# Mutating a minibinder against a transglycosylase SLT domain-containing protein

Target sequence: MITWKAFILALIMQESGGNDRAIGDNGASHGPLQIQEACLIDANQWRKANGLSQFKFPDDCYDRNKSEAILIAYLHRYATEERLGRVPTIEDYARIWNGGPNGYKKQATVKYWSKLEKRLRVK

Starting binder: MKKKISAIILLIILMIELIIGLKAFEKMKKNGADEEIVSEYQGRLLRVEMKIYTFVEKQEEKEKKK

The two are predicted to dock like this:
């Protein structure tokens, strides 16, 4: 059983190598999960619709707990059975995080998932 | 927190769903279930964990607003 803790840790290691202060993609990506502004805007829209506070870009992206909340909101919004036409798998979650709402069907996210899957096998 | 009892009941329901799902997952793996079915069920369990996280976060934010 892959737990949520194992999944998020694998994502953090893949995105930033565990560096909570990481800045990538020419300054566009921030924190342990390498969050971009468009991602946070989408997550905040879901959070607002669900009675939750909104986070600020980029400062909140450096906080691990807030980054986790942003990831969860993003997956709640986009990794749904309604959108995919089937029950989302852990692969779908990873590919959507990497490639956006349609990431689960993008060729570009296949390598990202392959690397993450190897991390999840090493405990 | 006039809604605290209702919130506790909802959290208990989610926790029961997680426990039942974990037992079913363990049984599935022990019985050699197909990897595709295991992967789908893994996705379901992670979704339950995300629901619990969000539920707890909502309750904590309501407490801070008082």
């Amino acid at each position: 059983m892959i737990t949520w803790k194992a999944f998020i840790l694998a994502l953090i290691m893949q995105e930033s190598g565990g560096n909570d202060r990481a800045i990538g993609d020419n300054g566009a990506s921030h924190g342990p999960l390498q969050i971009q502004e468009a991602c946070l805007i989408d997550a905040n829209q879901w959070r607002k619709a669900n009675g939750l506070s909104q986070f600020k870009f980029p400062d909140d992206c450096y906080d691990r707990n807030k980054s986790e909340a942003i990831l969860i909101a993003y997956l709640h919004r986009y990794a749904t059975e309604e959108r995919l036409g089937r029950v989302p798998t852990i692969e779908d979650y990873a590919r959507i995080w990497n490639g956006g709402p349609n990431g689960y069907k993008k060729q570009a996210t296949v390598k990202y998932w392959s690397k993450l899957e190897k991390r999840l096998r090493v405990k | 927190m006039k809604k605290k009892i209702s919130a506790i009941i909802l959290l208990i329901i989610l926790m029961i769903e997680l426990i039942i799902g974990l037992k079913a997952f363990e049984k599935m793996k022990k019985n050699g279930a197909d990897e595709e079915i295991v992967s789908e069920y893994q996705g379901r369990l992670l979704r339950v964990e995300m629901k619990i996280y969000t539920f707890v976060e909502k309750q904590e934010e309501k407490e801070k607003k008082k």

All structures and outcomes below are computational predictions of the interface, not laboratory measurements.

## Candidate 1

Met50→Leu with Glu57→Lys was predicted to weaken binding greatly. In the starting design, the first template, Met50 on the binder's second helix lay against target Trp4, Ile72, Leu75 and Tyr93, while Glu57 formed a salt bridge with target Arg47. The candidate could not be placed reliably, but lysine probably turned that attraction into repulsion.

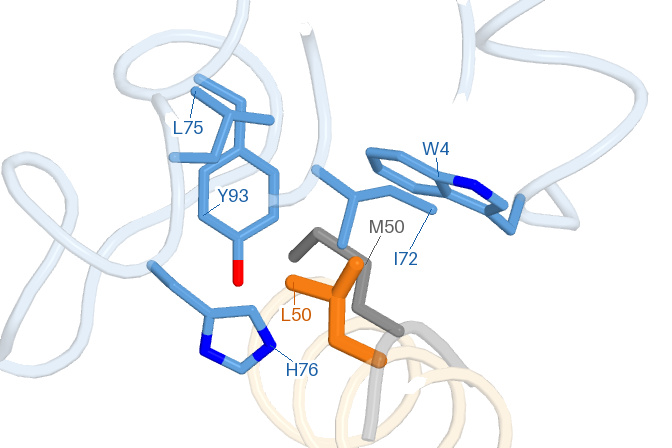
Met50→Leu, with the old side chain gray, the new one orange, and target Trp4, Ile72, Leu75, His76 and Tyr93 blue. Here and below, any dashes link polar atoms that lie close in one sampled model; only those that persist from model to model count as bonds in the text.

## Candidate 2

With Leu46→Asp and Glu61→Thr, predicted affinity decreased sharply. Leu46 had nestled among target Thr3, Trp4, Ile90 and Tyr93, and Glu61 had formed another salt bridge to target Arg47. The new binding geometry was uncertain, though burying aspartate in such a hydrophobic site would likely be costly.

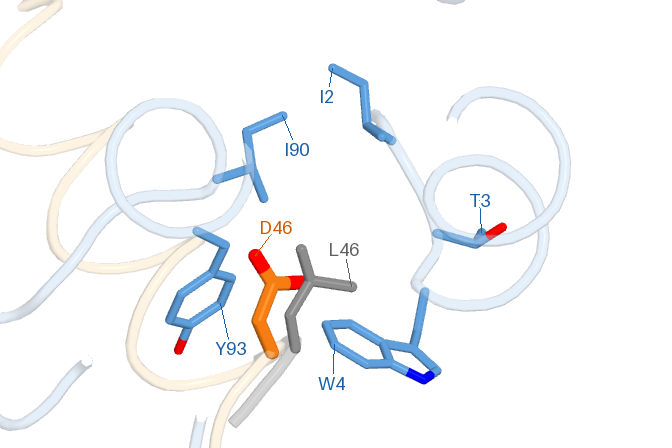
Leu46→Asp beside target Trp4, Ile90 and Tyr93.

## Candidate 3

The modelled interface deteriorated with Phe25→Ser and Glu61→Leu. Serine, on the first helix, still touched target Met1. Leucine gave up the salt bridge and hydrogen bonds to target Ser53, only grazing that loop. Either the smaller side chain at 25 or the absence of polar bonding at 61 could have contributed.

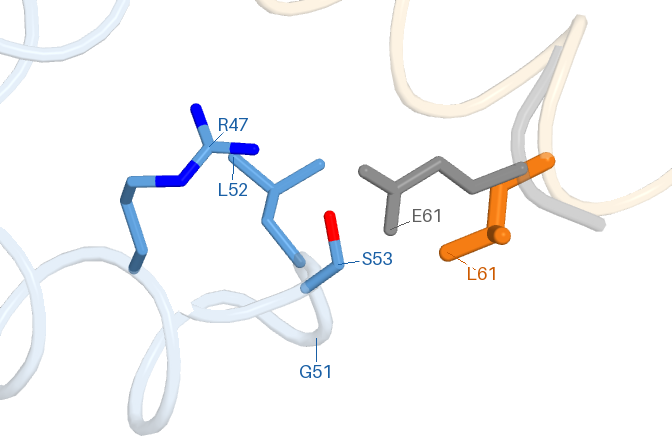
Glu61→Leu near target Arg47, Leu52 and Ser53.

## Candidate 4

Phe25→Ile and Glu57→Arg caused a large decrease in predicted affinity. Isoleucine scarcely reached target Met1, and binder Gln42 and Leu45 also lost interactions with the target's N-terminus. Arginine forfeited the salt bridge to target Arg47, so charge reversal at 57 was again a plausible cause.

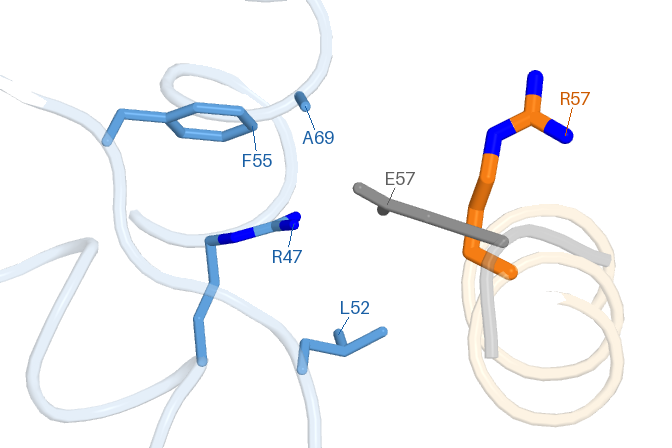
Glu57→Arg near target Arg47 and Leu52.

## Candidate 5

Leu22→Lys with Glu61→Lys left predicted affinity essentially unchanged, and the template stayed. Lys22 still rested on target Met1. Lys61 traded the bonds to target Arg47 and Ser53 for a hydrogen bond to the backbone of target Gly51, suggesting that another polar contact could replace this salt bridge.

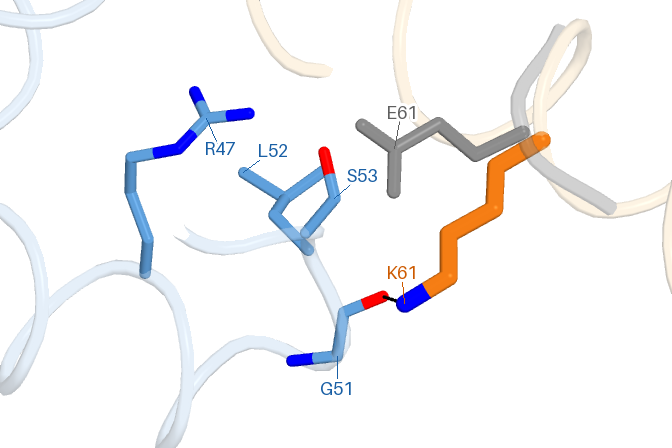
Glu61→Lys with target Arg47, Gly51, Leu52 and Ser53.

## Candidate 6

Leu46→Phe and Arg47→Glu were predicted to weaken binding. Phenylalanine additionally reached target Ile2 and Phe7, but binder Leu45 lost target Met1, and Glu49 lost its hydrogen bond to the backbone of target Trp4. The ring may have crowded its neighbors. Binder position 47 remained marginal to target Tyr93.

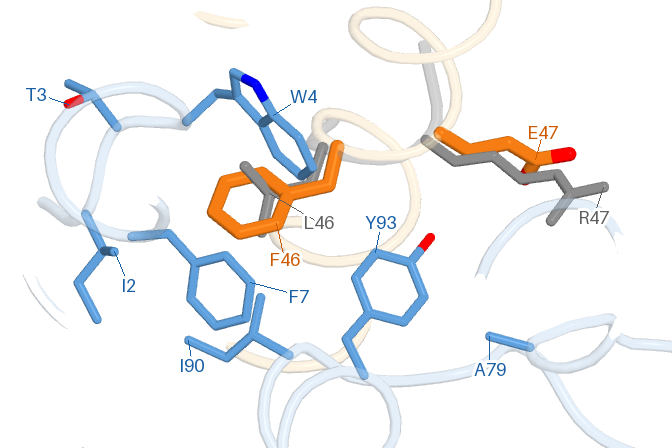
Leu46→Phe and Arg47→Glu with target Ile2, Trp4, Phe7 and Tyr93.

## Candidate 7

After Glu40→Asp and Gly43→Leu, the modelled interface deteriorated severely. Glu40 had touched target Val87, and the Gly43 backbone had hydrogen-bonded to target Tyr93. No dependable complex emerged, perhaps because that close approach left little room for leucine.

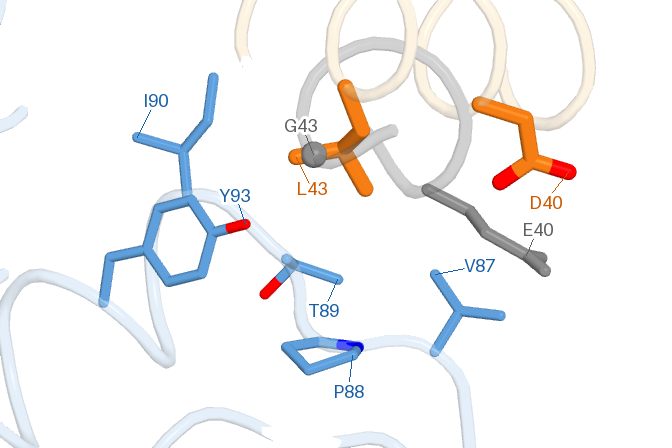
Gly43→Leu and Glu40→Asp near target Val87, Ile90 and Tyr93.

## Candidate 8

Predicted affinity decreased steeply with Arg47→Ile and Lys58→Gly. Binder position 47 made only faint contact before and after. Glycine removed most of the lysine's packing against target Asn50 and Leu52, and may also have destabilized the helix.

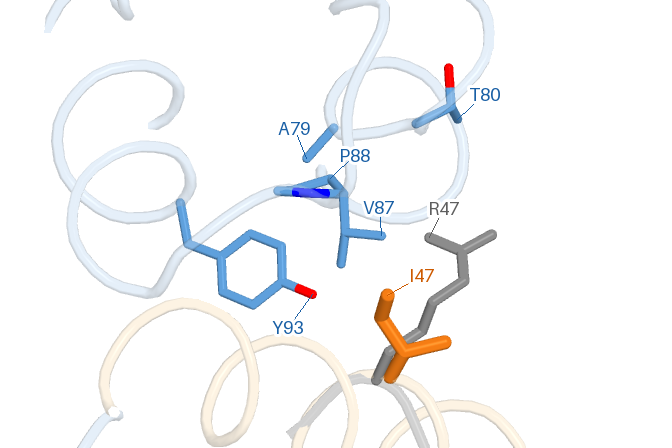
Arg47→Ile near target Val87, Pro88 and Tyr93.

## Candidate 9

Tyr53→Leu with Thr54→Val made no appreciable difference to predicted binding and was not retained. Tyrosine had hydrogen-bonded to the backbone of target Asn65 and touched Glu68, Ala69 and Ile72, whereas leucine lay against target Trp4 and Ile72. Valine kept target Trp46 but lost threonine's hydrogen bond to His76. New hydrophobic packing may have offset the polar losses.

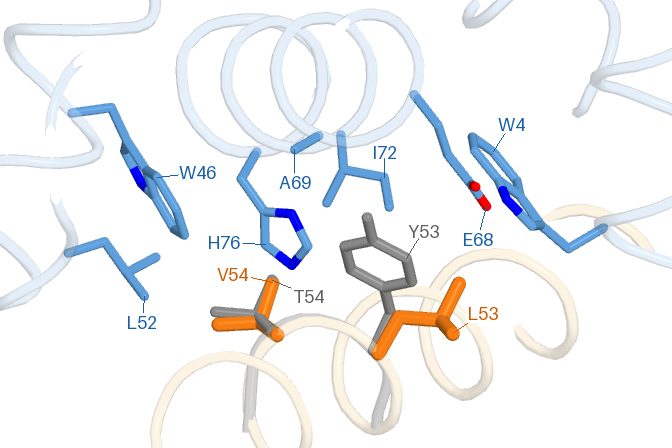
Tyr53→Leu and Thr54→Val with target Trp4, Trp46, Ile72 and His76.

## Candidate 10

The modelled interface held steady with Glu40→Phe and Lys51→Arg, leaving the template in place. Phenylalanine added target Thr89 to the existing Val87 contact, while position 51 still only skimmed target His76. Binder Met50 lost its backbone hydrogen bond to that histidine. The extra packing brought no evident net benefit.

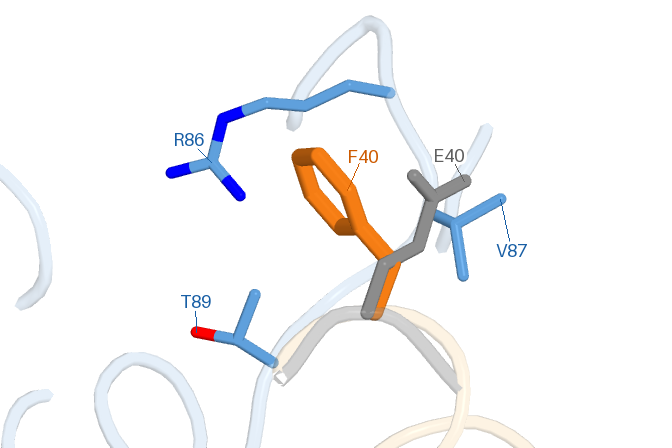
Glu40→Phe beside target Val87 and Thr89.

## Candidate 11

Leu46→Val and Tyr53→Leu increased predicted affinity, and this candidate became the template. Valine kept target Trp4, Ile90 and Tyr93, while target Thr3 now met binder Glu49 instead. Leu53 again touched target Trp4 and Ile72, and Met50 again lost its bond to His76. Compact hydrophobic residues may have fitted better around the tryptophan, although neither mutation was tested alone.

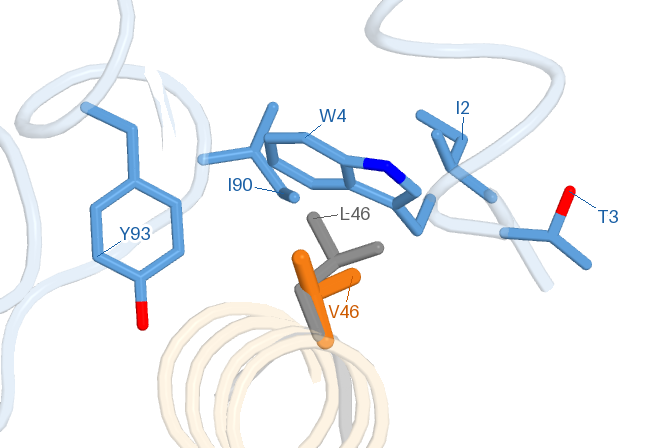
Leu46→Val beside target Thr3, Trp4, Ile90 and Tyr93.

## Candidate 12

Arg47→Tyr with Leu53→Asp was predicted to weaken binding substantially. Tyrosine reached target His76, but binder Thr54 lost its packing on target Trp46. Aspartate hydrogen-bonded to target Trp4 yet sat close to the likewise negative Glu68, a repulsion that probably outweighed the new bond.

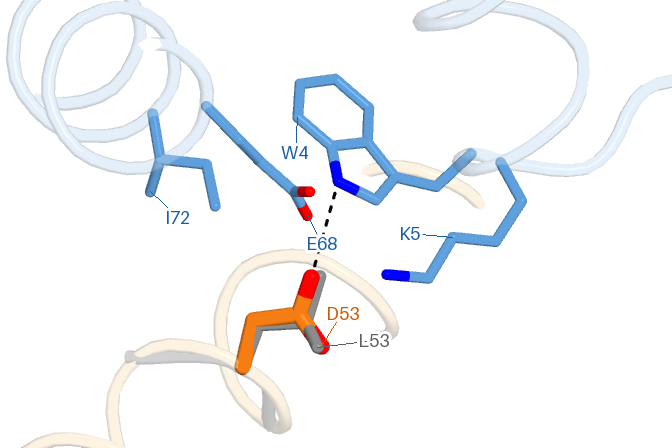
Leu53→Asp near target Trp4, Glu68 and Ile72.

## Candidate 13

Arg44→Asp and Glu49→Arg brought a major deterioration of the modelled interface. The short aspartate hardly reached target Val87, which binder Glu40 also lost. Arg49 still touched target Trp4 but lacked the Thr3 contact and the hydrogen bond to the Trp4 backbone, plausibly because arginine cannot accept one from a backbone NH.

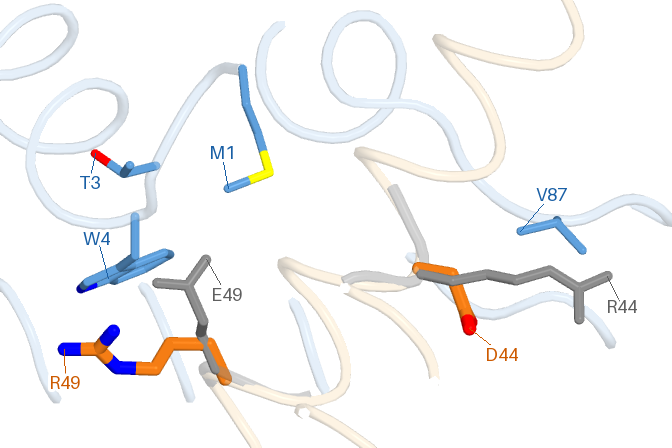
Glu49→Arg and Arg44→Asp with target Thr3, Trp4 and Val87.

## Candidate 14

Predicted affinity increased with Met1→Ser and Glu40→Gln, and both were carried forward. The binder's first residue had no stable target contact in either form, and glutamine touched target Val87 as glutamate had. Binder Gln42 gained packing on target Met1, but the contacts offered little further explanation.

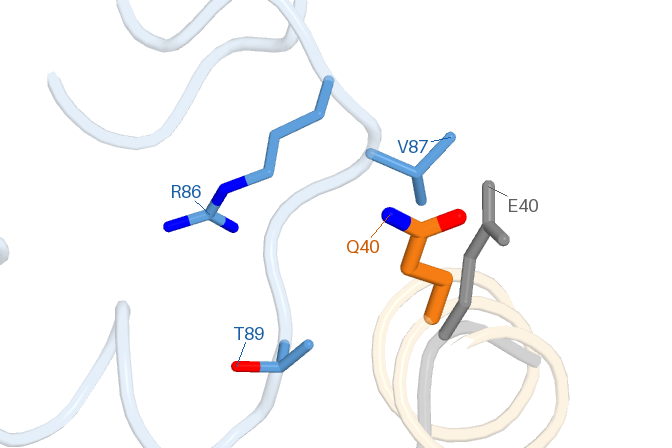
Glu40→Gln near target Arg86, Val87 and Thr89.

## Candidate 15

Leu22→Ile with Leu45→Val was predicted to strengthen binding, giving a new template. Both positions, one on each helix, touched target Met1 before and after. The β-branched side chains may have cradled it more snugly, though the unchanged contacts did not establish this.

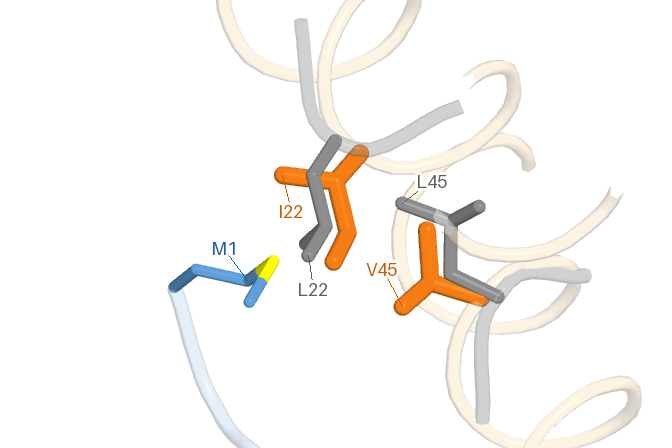
Leu22→Ile and Leu45→Val around target Met1.

## Candidate 16

With Ile22→Met and Gly43→Ile, predicted affinity decreased. Met22 kept target Met1. Ile43 touched target Thr89, Ile90 and Tyr93 but lacked glycine's backbone hydrogen bond, and binder Ser39, Gln42 and Val46 each lost contact with one of those residues. As in candidate 7, bulk at 43 probably pushed the surfaces apart.

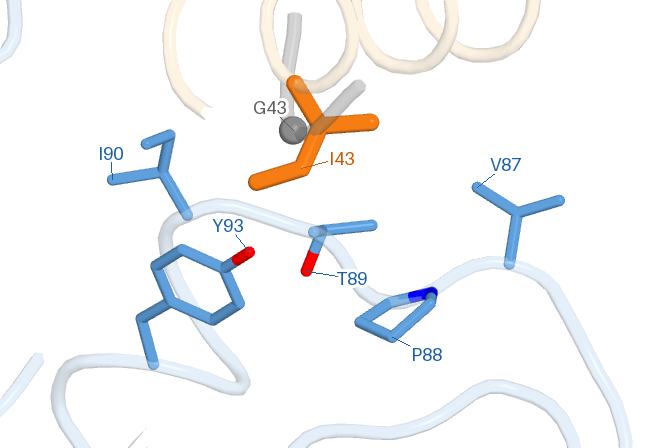
Gly43→Ile against target Thr89, Ile90 and Tyr93.

## Candidate 17

Gln42→Asn and Glu49→Gln had little effect on predicted binding and were not adopted. The shorter asparagine lost target Met1 and Ile90, but both new amides preserved the hydrogen bonds to the target backbone at Ile2 and Trp4. Those bonds appeared to matter more than length at 42 or charge at 49.

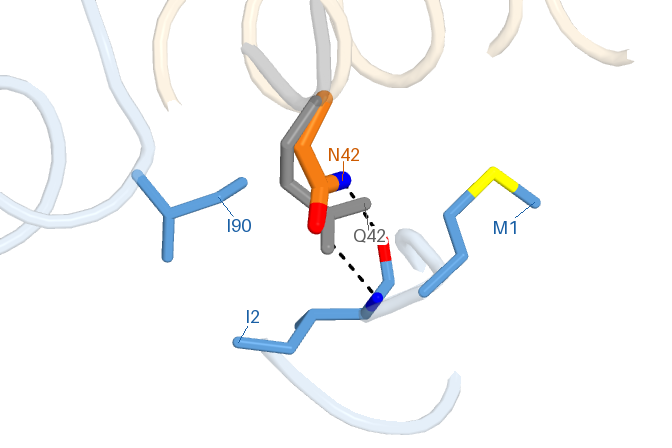
Gln42→Asn near target Met1, Ile2 and Ile90.

## The final design and the target's preferences

Candidate 15 was the best overall, with a confidently modelled interface and much higher predicted affinity than the starting design. It carried Met1→Ser, Leu22→Ile, Glu40→Gln, Leu45→Val, Leu46→Val and Tyr53→Leu.

Final binder: SKKKISAIILLIILMIELIIGIKAFEKMKKNGADEEIVSQYQGRVVRVEMKILTFVEKQEEKEKKK

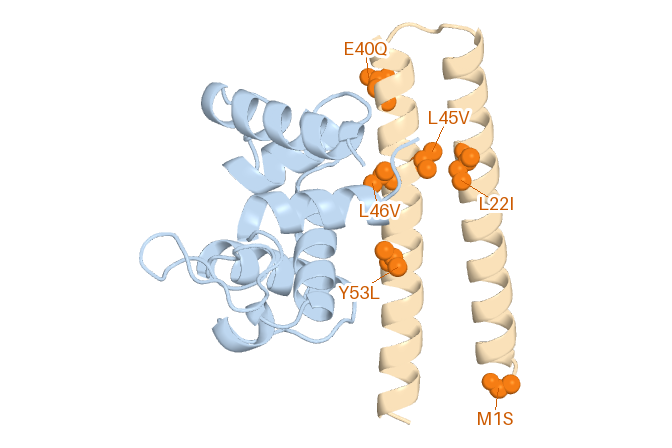
The final complex, with the target pale blue, the binder pale orange and the mutated side chains as orange spheres.

Because mutations came in pairs, preferences at single positions remained inferences. The predictions favored a hydrophobic face on the second helix, with Val46, Met50 and Leu53 surrounding target Trp4 and reaching Ile72, Ile90 and Tyr93. Binder Ile22, Phe25 and Val45 covered target Met1, although position 22 also tolerated lysine.

Around this core, they favored glycine at 43, hydrogen-bonding groups at 42 and 49 for the target's N-terminal backbone, and glutamate at 57 opposite target Arg47. Long polar side chains suited 58 and 61 beside the target's Leu52 loop, and glutamine suited 40. They disfavored bulk at 43, phenylalanine at 46, aspartate at 44, 46 or 53, positive charge at 49 or 57, and glycine at 58.